Student: The target is a bacterial phage-related protein.

Target sequence: MFIVIIYEDKSGKSPVTEYIDDLDLKALTSKDSRIRLKKIYQYFELLKMYGSRAGLPASKHIEDDIWELRPTNDRFFYAYWKEDTFVILHHYIKKTQKAPRQEIEQAKRNLKDFLERSR

Starting minibinder: PTALESVEQRLEFQKQNALAILKANREIVEEATKGEGLSDEELNDKAVAAYVDIHVSLESLRDELRAAQQ

Backbone model:
């Protein structure tokens, strides 16, 4: 069993958490938002149960230490930290065929910040 | 068992057997899409999505049954 935590920036803000919280509010009146949220939580649960090992729920290796969960059109970048702990670094919504370079770079910046502030 | 108890047992079965179900789903998806040239990652994505769709449907049914029993 793994621990999954969510990155917070230097000011204590977490865009990933803000997205999930916004979706949670919308789920009160939107079936689509409620289903979307439930799917995201199930992907997090699979990561907690099995990690990113081969033959487990599909997590795409992106590059270096960065991995990606792909619930429908949501994308969550994450990395392994230590002591059976994964950190969710960044979220974006898949919209187009555009290369996600800027999203990958944001996840890398977030990972660097996380590692520098966590001992 | 009650309908709620039955759905909760099905949810627990899904959770306890998730890896086996994912493997079975992967085999089904791979055979159903044979010849389409899907990558290993695309096949895994479909297998995972199938598991999650069923699990979320069961959770929704559980929530409806809980509301009805209040």
């Amino acid at each position: 069993m793994f621990i999954v935590i969510i990155y917070e920036d230097k000011s204590g803000k977490s865009p990933v958490t803000e997205y999930i919280d916004d979706l949670d509010l919308k789920a009160l009146t939107s079936k689509d938002s409620r289903i979307r949220l439930k799917k995201i939580y199930q992907y997090f649960e699979l990561l907690k149960m099995y990690g990113s090992r081969a033959g487990l729920p599909a997590s795409k290796h992106i590059e270096d230490d960065i991995w990606e969960l792909r619930p429908t059109n949501d994308r969550f970048f994450y990395a392994y930290w230590k002591e059976d702990t994964f950190v969710i670094l960044h979220h974006y919504i898949k919209k187009t065929q555009k290369a996600p370079r800027q999203e990958i770079e944001q996840a890398k910046r977030n990972l660097k910040d996380f590692l520098e502030r966590s001992r | 068992p009650t309908a709620l108890e039955s759905v909760e047992q099905r949810l627990e079965f899904q959770k306890q057997n998730a890896l086996a179900i994912l493997k079975a789903n992967r085999e089904i998806v791979e055979e159903a899409t044979k010849g389409e040239g899907l990558s290993d990652e695309e096949l895994n994505d479909k297998a995972v999505a199938a598991y999650v769709d069923i699990h979320v449907s069961l959770e929704s049914l559980r929530d409806e049954l809980r509301a009805a029993q209040q």

All the structures and binding outcomes here are computed predictions, not measurements. What does the binder mutation N44D do?

Tutor: It scores about level with the start, which remains the baseline. N44 has no steady contact with the target, while the aspartate rests against target P57 to no evident benefit.

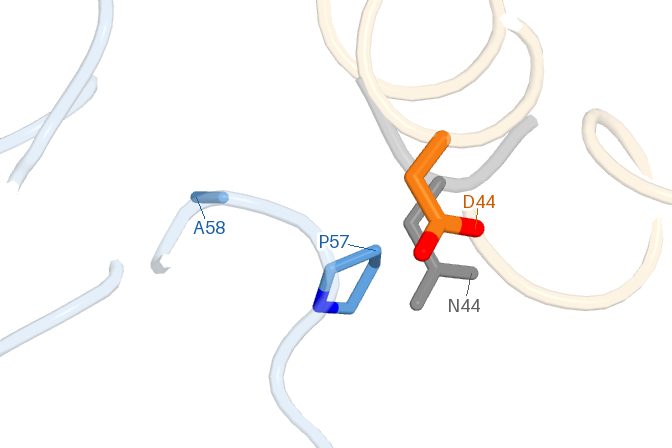
N44D near target P57 and A58, with the old side chain gray, the new one orange and target residues blue. Only one of the repeated predictions is pictured each time, with dashes for its possible hydrogen bonds; the discussion ignores those that don't recur across predictions.

Student: What about L22I+N44D+E59L?

Tutor: That variant is predicted to bind worse and is dropped. Binder position 22 still meets target P57, D44 has no steady partner, and position 59 goes from grazing target K38 and Q42 to grazing M49 and Y50. The whole binder shifts: its K15 reaches target Y50 and salt bridges form to target K94 and R75, but its A18 and L19 leave Y50 and its E41 leaves target K60. No single mutation can be blamed.

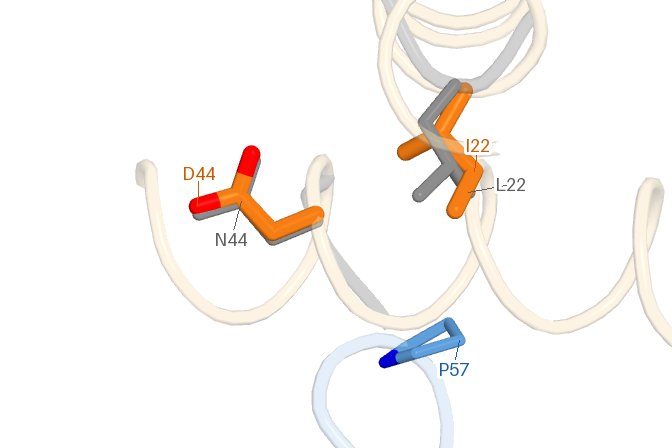
L22I and N44D near target P57, with the old binder laid onto the new pose.

Student: And E59A?

Tutor: It scores far below the baseline, with no reliable binding pose. Binder E59 only brushes target K38 and Q42, so the contacts do not explain so large a loss.

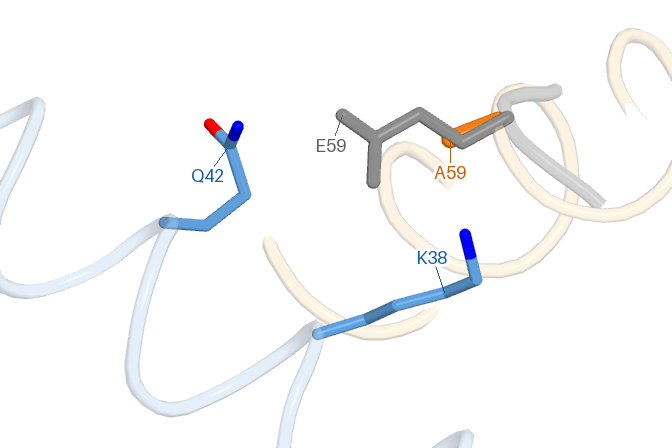
E59A beside target K38 and Q42, overlaid on the earlier pose.

Student: How does L22I fare alone?

Tutor: It comes out ahead in the prediction and becomes the baseline. On the binder's first helix, leucine lies against target P57, whereas isoleucine meets target L46. Branching closer to the backbone may fit this hydrophobic patch better.

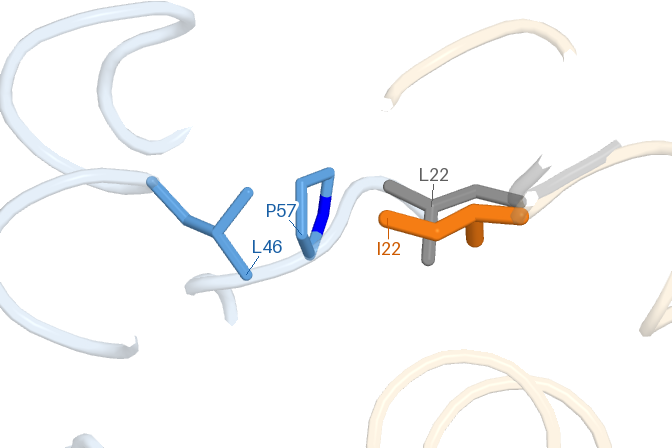
L22I with target L46 and P57.

Student: What happens with L19S+V56L+E59Q?

Tutor: It is predicted to bind far worse, and no dependable complex emerges. In the baseline, binder L19 has packing and a backbone hydrogen bond with target Y50, V56 lies against target K38 and K39, and E59 hydrogen-bonds to target Q42. These sites change together, so their effects cannot be separated.

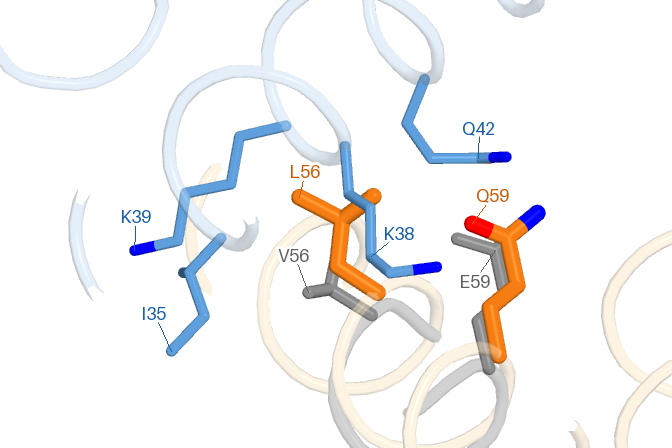
V56L and E59Q on the earlier pose, with target I35, K38, K39 and Q42.

Student: And V52L?

Tutor: This one falls far behind in the prediction. V52, on the binder's second helix, nestles among target K39, Q42 and Y43, and with leucine the binder cannot be placed with confidence. The site probably lacks room for a longer side chain.

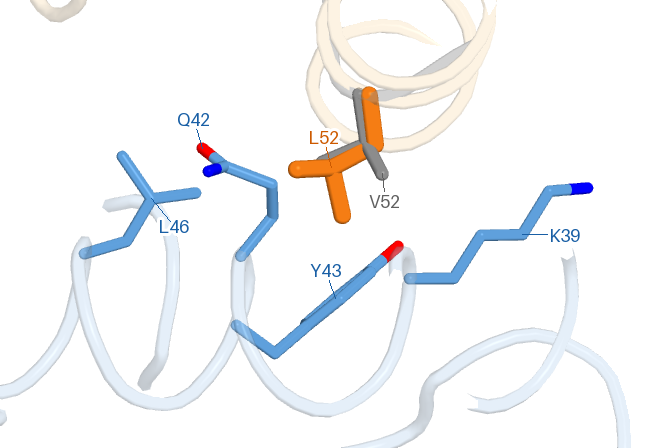
V52L on the earlier pose, among target K39, Q42, Y43 and L46.

Student: What does H55N do?

Tutor: It is predicted to boost binding, and joins L22I in the baseline. Like histidine, asparagine touches target Q42 and hydrogen-bonds to it, and binder V56 now also reaches target I35. The smaller polar group may let the helix settle closer while keeping the bond.

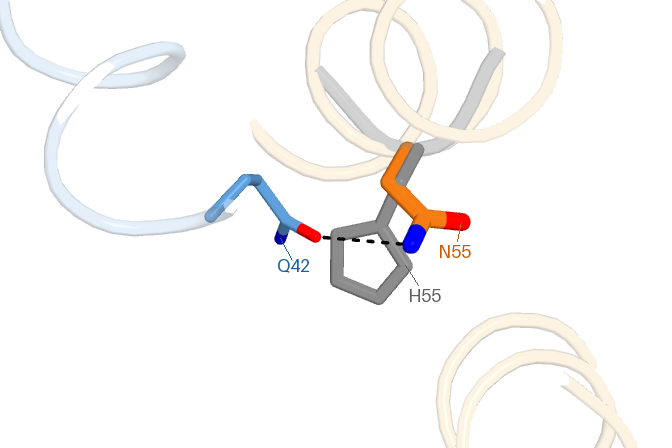
H55N beside target Q42.

Student: How about Q9S?

Tutor: The prediction is essentially unchanged, so the baseline stays. Neither side chain at this first-helix position steadily engages the target. Elsewhere, binder N44 picks up target P57 and binder E59 picks up target K38, without a clear effect.

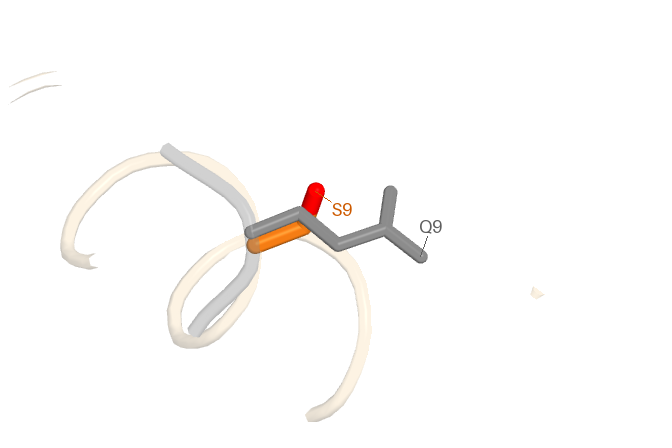
Q9S, with no target residue near enough to be drawn.

Student: What about V48W?

Tutor: It scores far below the baseline. Valine sits against target Y43, P57 and A58. Tryptophan gives up Y43, spreads onto target L46, Y50 and L56, and hydrogen-bonds to the backbone of L56 and P57, while binder V56 loses target I35. The large ring may disturb how the helix sits, so a longer list of contacts need not mean a better fit.

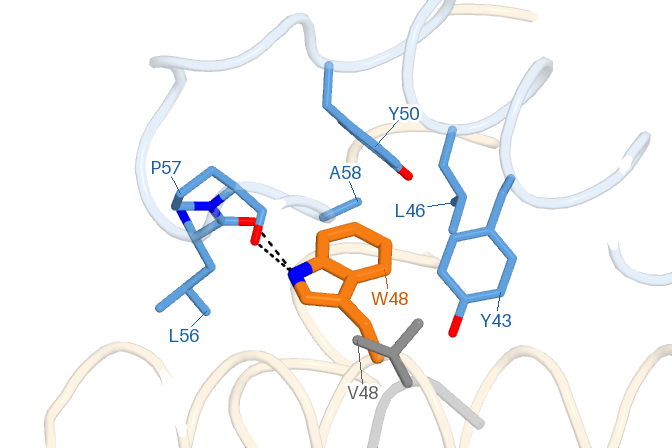
V48W among target Y43, L46, Y50, L56, P57 and A58.

Student: And A18R+D45N+V48G?

Tutor: The trio is predicted to diminish binding sharply, leaving no trustworthy pose. In the baseline, binder A18 touches target Y50, D45 forms a salt bridge with target R70, and V48 covers target Y43, P57 and A58. Crowding from arginine, the lost charge or a helix-loosening glycine could each contribute.

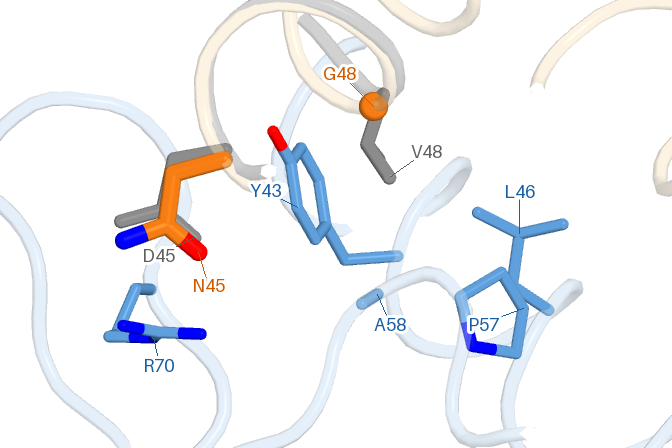
V48G and D45N on the earlier pose, with target Y43, P57, A58 and R70.

Student: How does R10I+L19A+N55Q compare?

Tutor: It comes out about even in the prediction and is not kept. Binder position 10 has no steady target contact either way. Alanine at 19 still touches target Y50 and adds a backbone hydrogen bond with it, while glutamine at 55 touches target Q42 but loses the hydrogen bond there. Binder K15 also gains a salt bridge to target E45, and binder N44 meets target P57. Gains and losses may be cancelling.

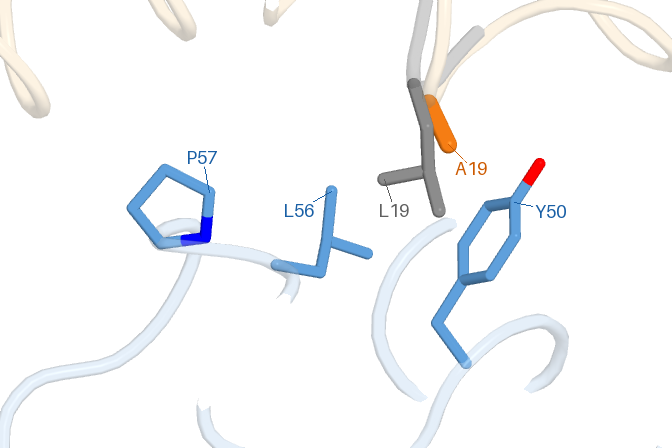
L19A near target Y50, L56 and P57.

Student: What happens with V56W?

Tutor: It is predicted to bind much worse, and its placement becomes uncertain. Valine fits against I35, K38 and K39 on a target helix, where tryptophan is probably too bulky.

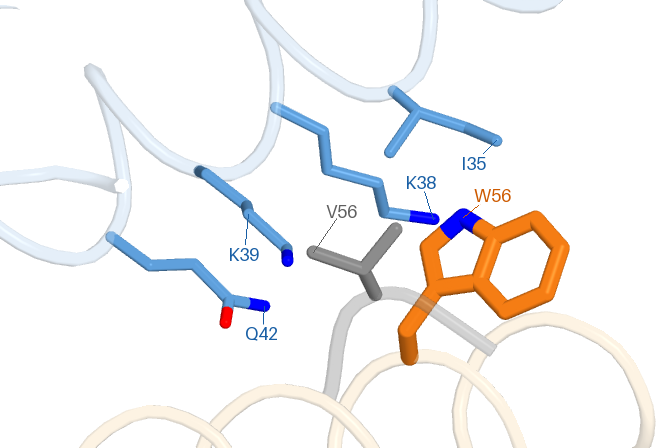
V56W with target I35, K38, K39 and Q42.

Student: And E59L by itself?

Tutor: It scores on a par with the baseline, which keeps E59. Leucine trades the hydrogen bond to target Q42 for packing against target K38 and Q42. Binder N44 gains target P57, and binder R62 no longer sits near the like-charged K38. Since alanine scores far lower here, though on an earlier baseline, side-chain size may matter more than charge.

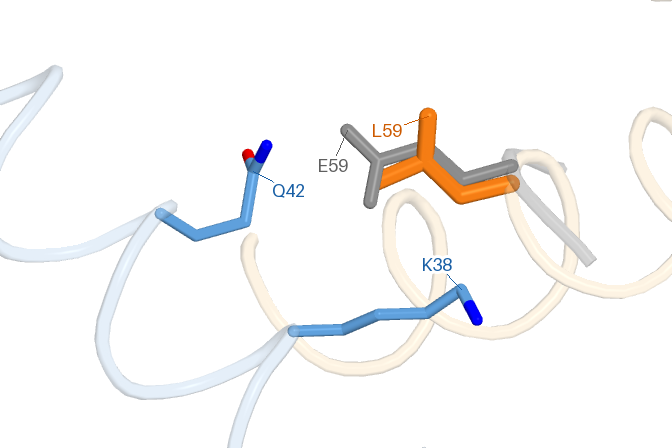
E59L beside target K38 and Q42.

Student: What does E41Y do?

Tutor: Predicted binding hardly moves, and the baseline stands. Glutamate forms salt bridges with target K60 and R70, whereas tyrosine only leans on K60. Those bridges appear replaceable, perhaps because water competes for charges at the edge of an interface.

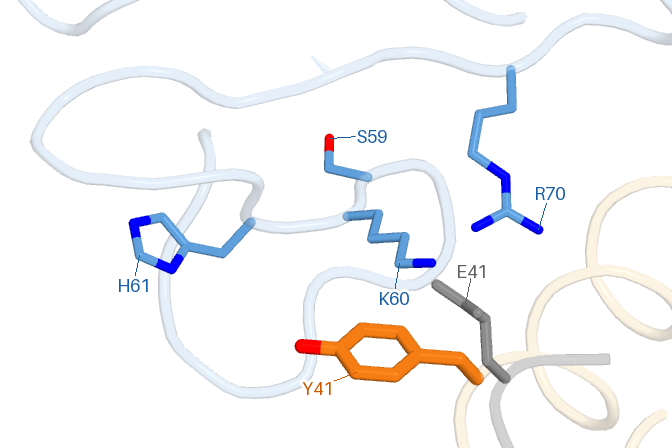
E41Y near target S59, K60, H61 and R70.

Student: How about K15L+L19W+A49Q?

Tutor: It comes out behind in the prediction. Binder position 15 loses most of its contact with target M49. Tryptophan at 19 keeps target Y50, adds a backbone hydrogen bond with it and reaches target L56 and P57. Glutamine at 49 hydrogen-bonds to target Y43 and T72, where alanine only grazes Y43. The additions apparently do not cover the costs, but the responsible mutation is unclear.

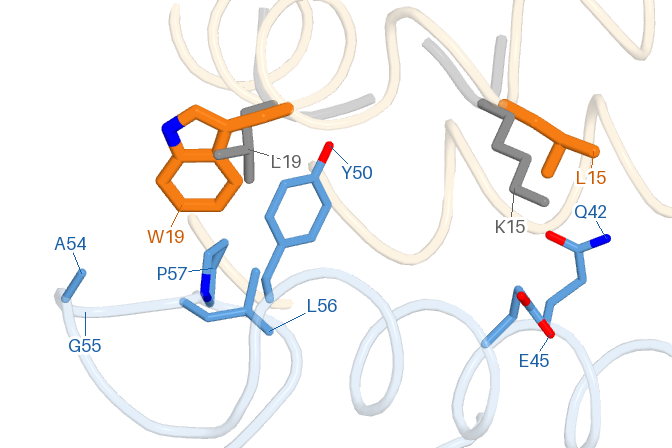
L19W and K15L with target residues including E45, Y50, L56 and P57.

Student: And N55Q alone?

Tutor: It scores far below the baseline. Glutamine still touches target Q42 but loses asparagine's hydrogen bond, perhaps because the extra carbon misplaces the amide. The drop comes even though binder E59 gains contact with target K38 and binder R62 is no longer close to that lysine. The same bond is missing in R10I+L19A+N55Q, which scores level, so the accompanying mutations presumably compensate there.

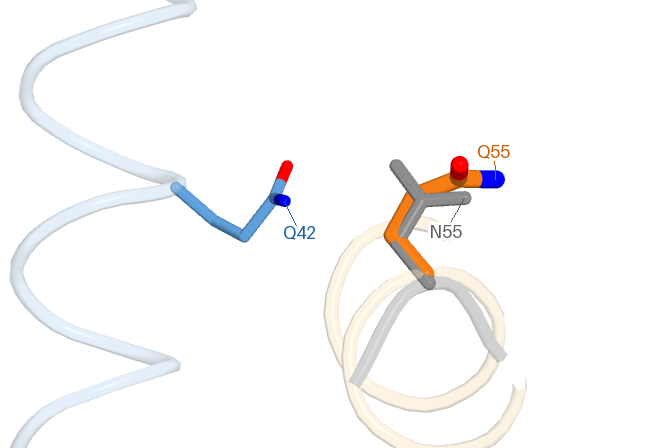
N55Q beside target Q42.

Student: What about L19M?

Tutor: It is predicted to bind about as well, and leucine stays. Methionine keeps the contact with target Y50 and adds target L56, suggesting that either hydrophobic side chain serves here.

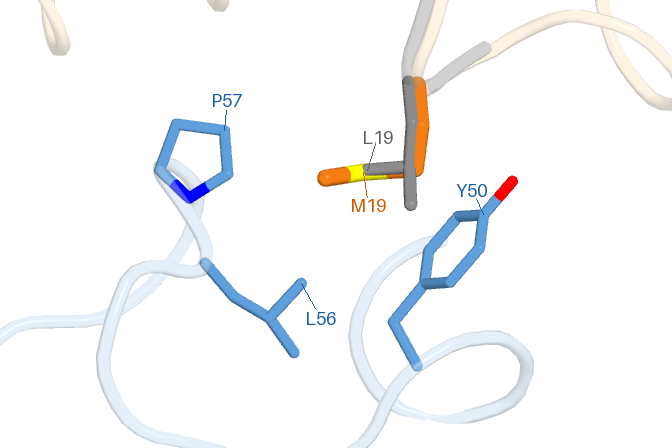
L19M near target Y50, L56 and P57.

Student: How does E41Y+N44D+S60E fare?

Tutor: It scores above the baseline, and all three mutations are kept. Binder Y41 rests on target K60, giving up the salt bridges to K60 and R70, and D44 makes fuller contact with target P57. Where binder S60 only skims target K38, glutamate lies against target R34 and I35 and forms salt bridges with R34 and K38. That lysine also gains contact with binder E59 and loses its like-charged neighbour, binder R62. E41Y and N44D each change little alone, so an acid facing this basic patch is the likeliest cause, although no variant isolates S60E.

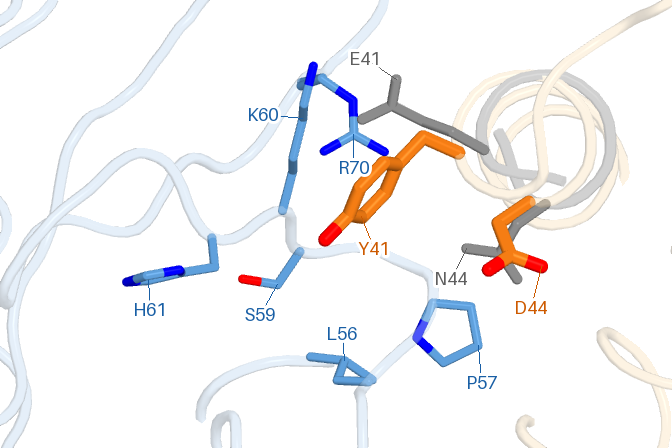
E41Y and N44D with target residues including P57, K60, H61 and R70.

Student: Which design is best overall?

Tutor: The one carrying L22I+E41Y+N44D+H55N+S60E. It is predicted to bind far better than the start, with a confidently modelled interface.

Its sequence: PTALESVEQRLEFQKQNALAIIKANREIVEEATKGEGLSDYELDDKAVAAYVDINVSLEELRDELRAAQQ

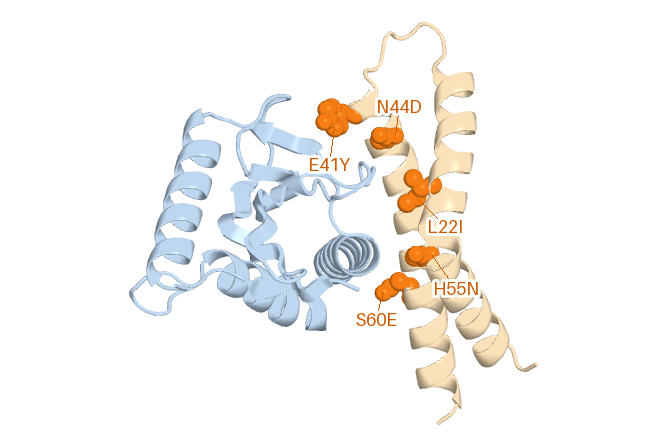
The whole final complex, with the target pale blue, the binder pale orange and side chains that differ from the start as orange spheres.

Student: So what does this target want from a binder?

Tutor: The predictions favor compact hydrophobic side chains along the binder's second helix: V48 against target Y43, P57 and A58, V52 against target K39, Q42 and Y43, and V56 against target I35, K38 and K39. Alongside them, binder I22 and Y51 cover target L46, and binder A18 and L19 cover target Y50, with methionine also tolerated at 19.

At binder position 55 they favor a short hydrogen-bonding partner for target Q42, with asparagine the best of those tried. Binder position 59 accepts glutamate or leucine, and 41 glutamate or tyrosine. Around this core, the best-scoring design sets acids against the target's basic residues: D45 with target R70, D53 with target K39, E60 with target R34 and K38, and D63 with target K38, though none of these pairings is tested alone.

The predictions argue against larger side chains at binder positions 48, 52 and 56, alanine at 59, and glutamine at 55 on its own. They favor a close fit with complementary charges over extra contacts bought with bulk.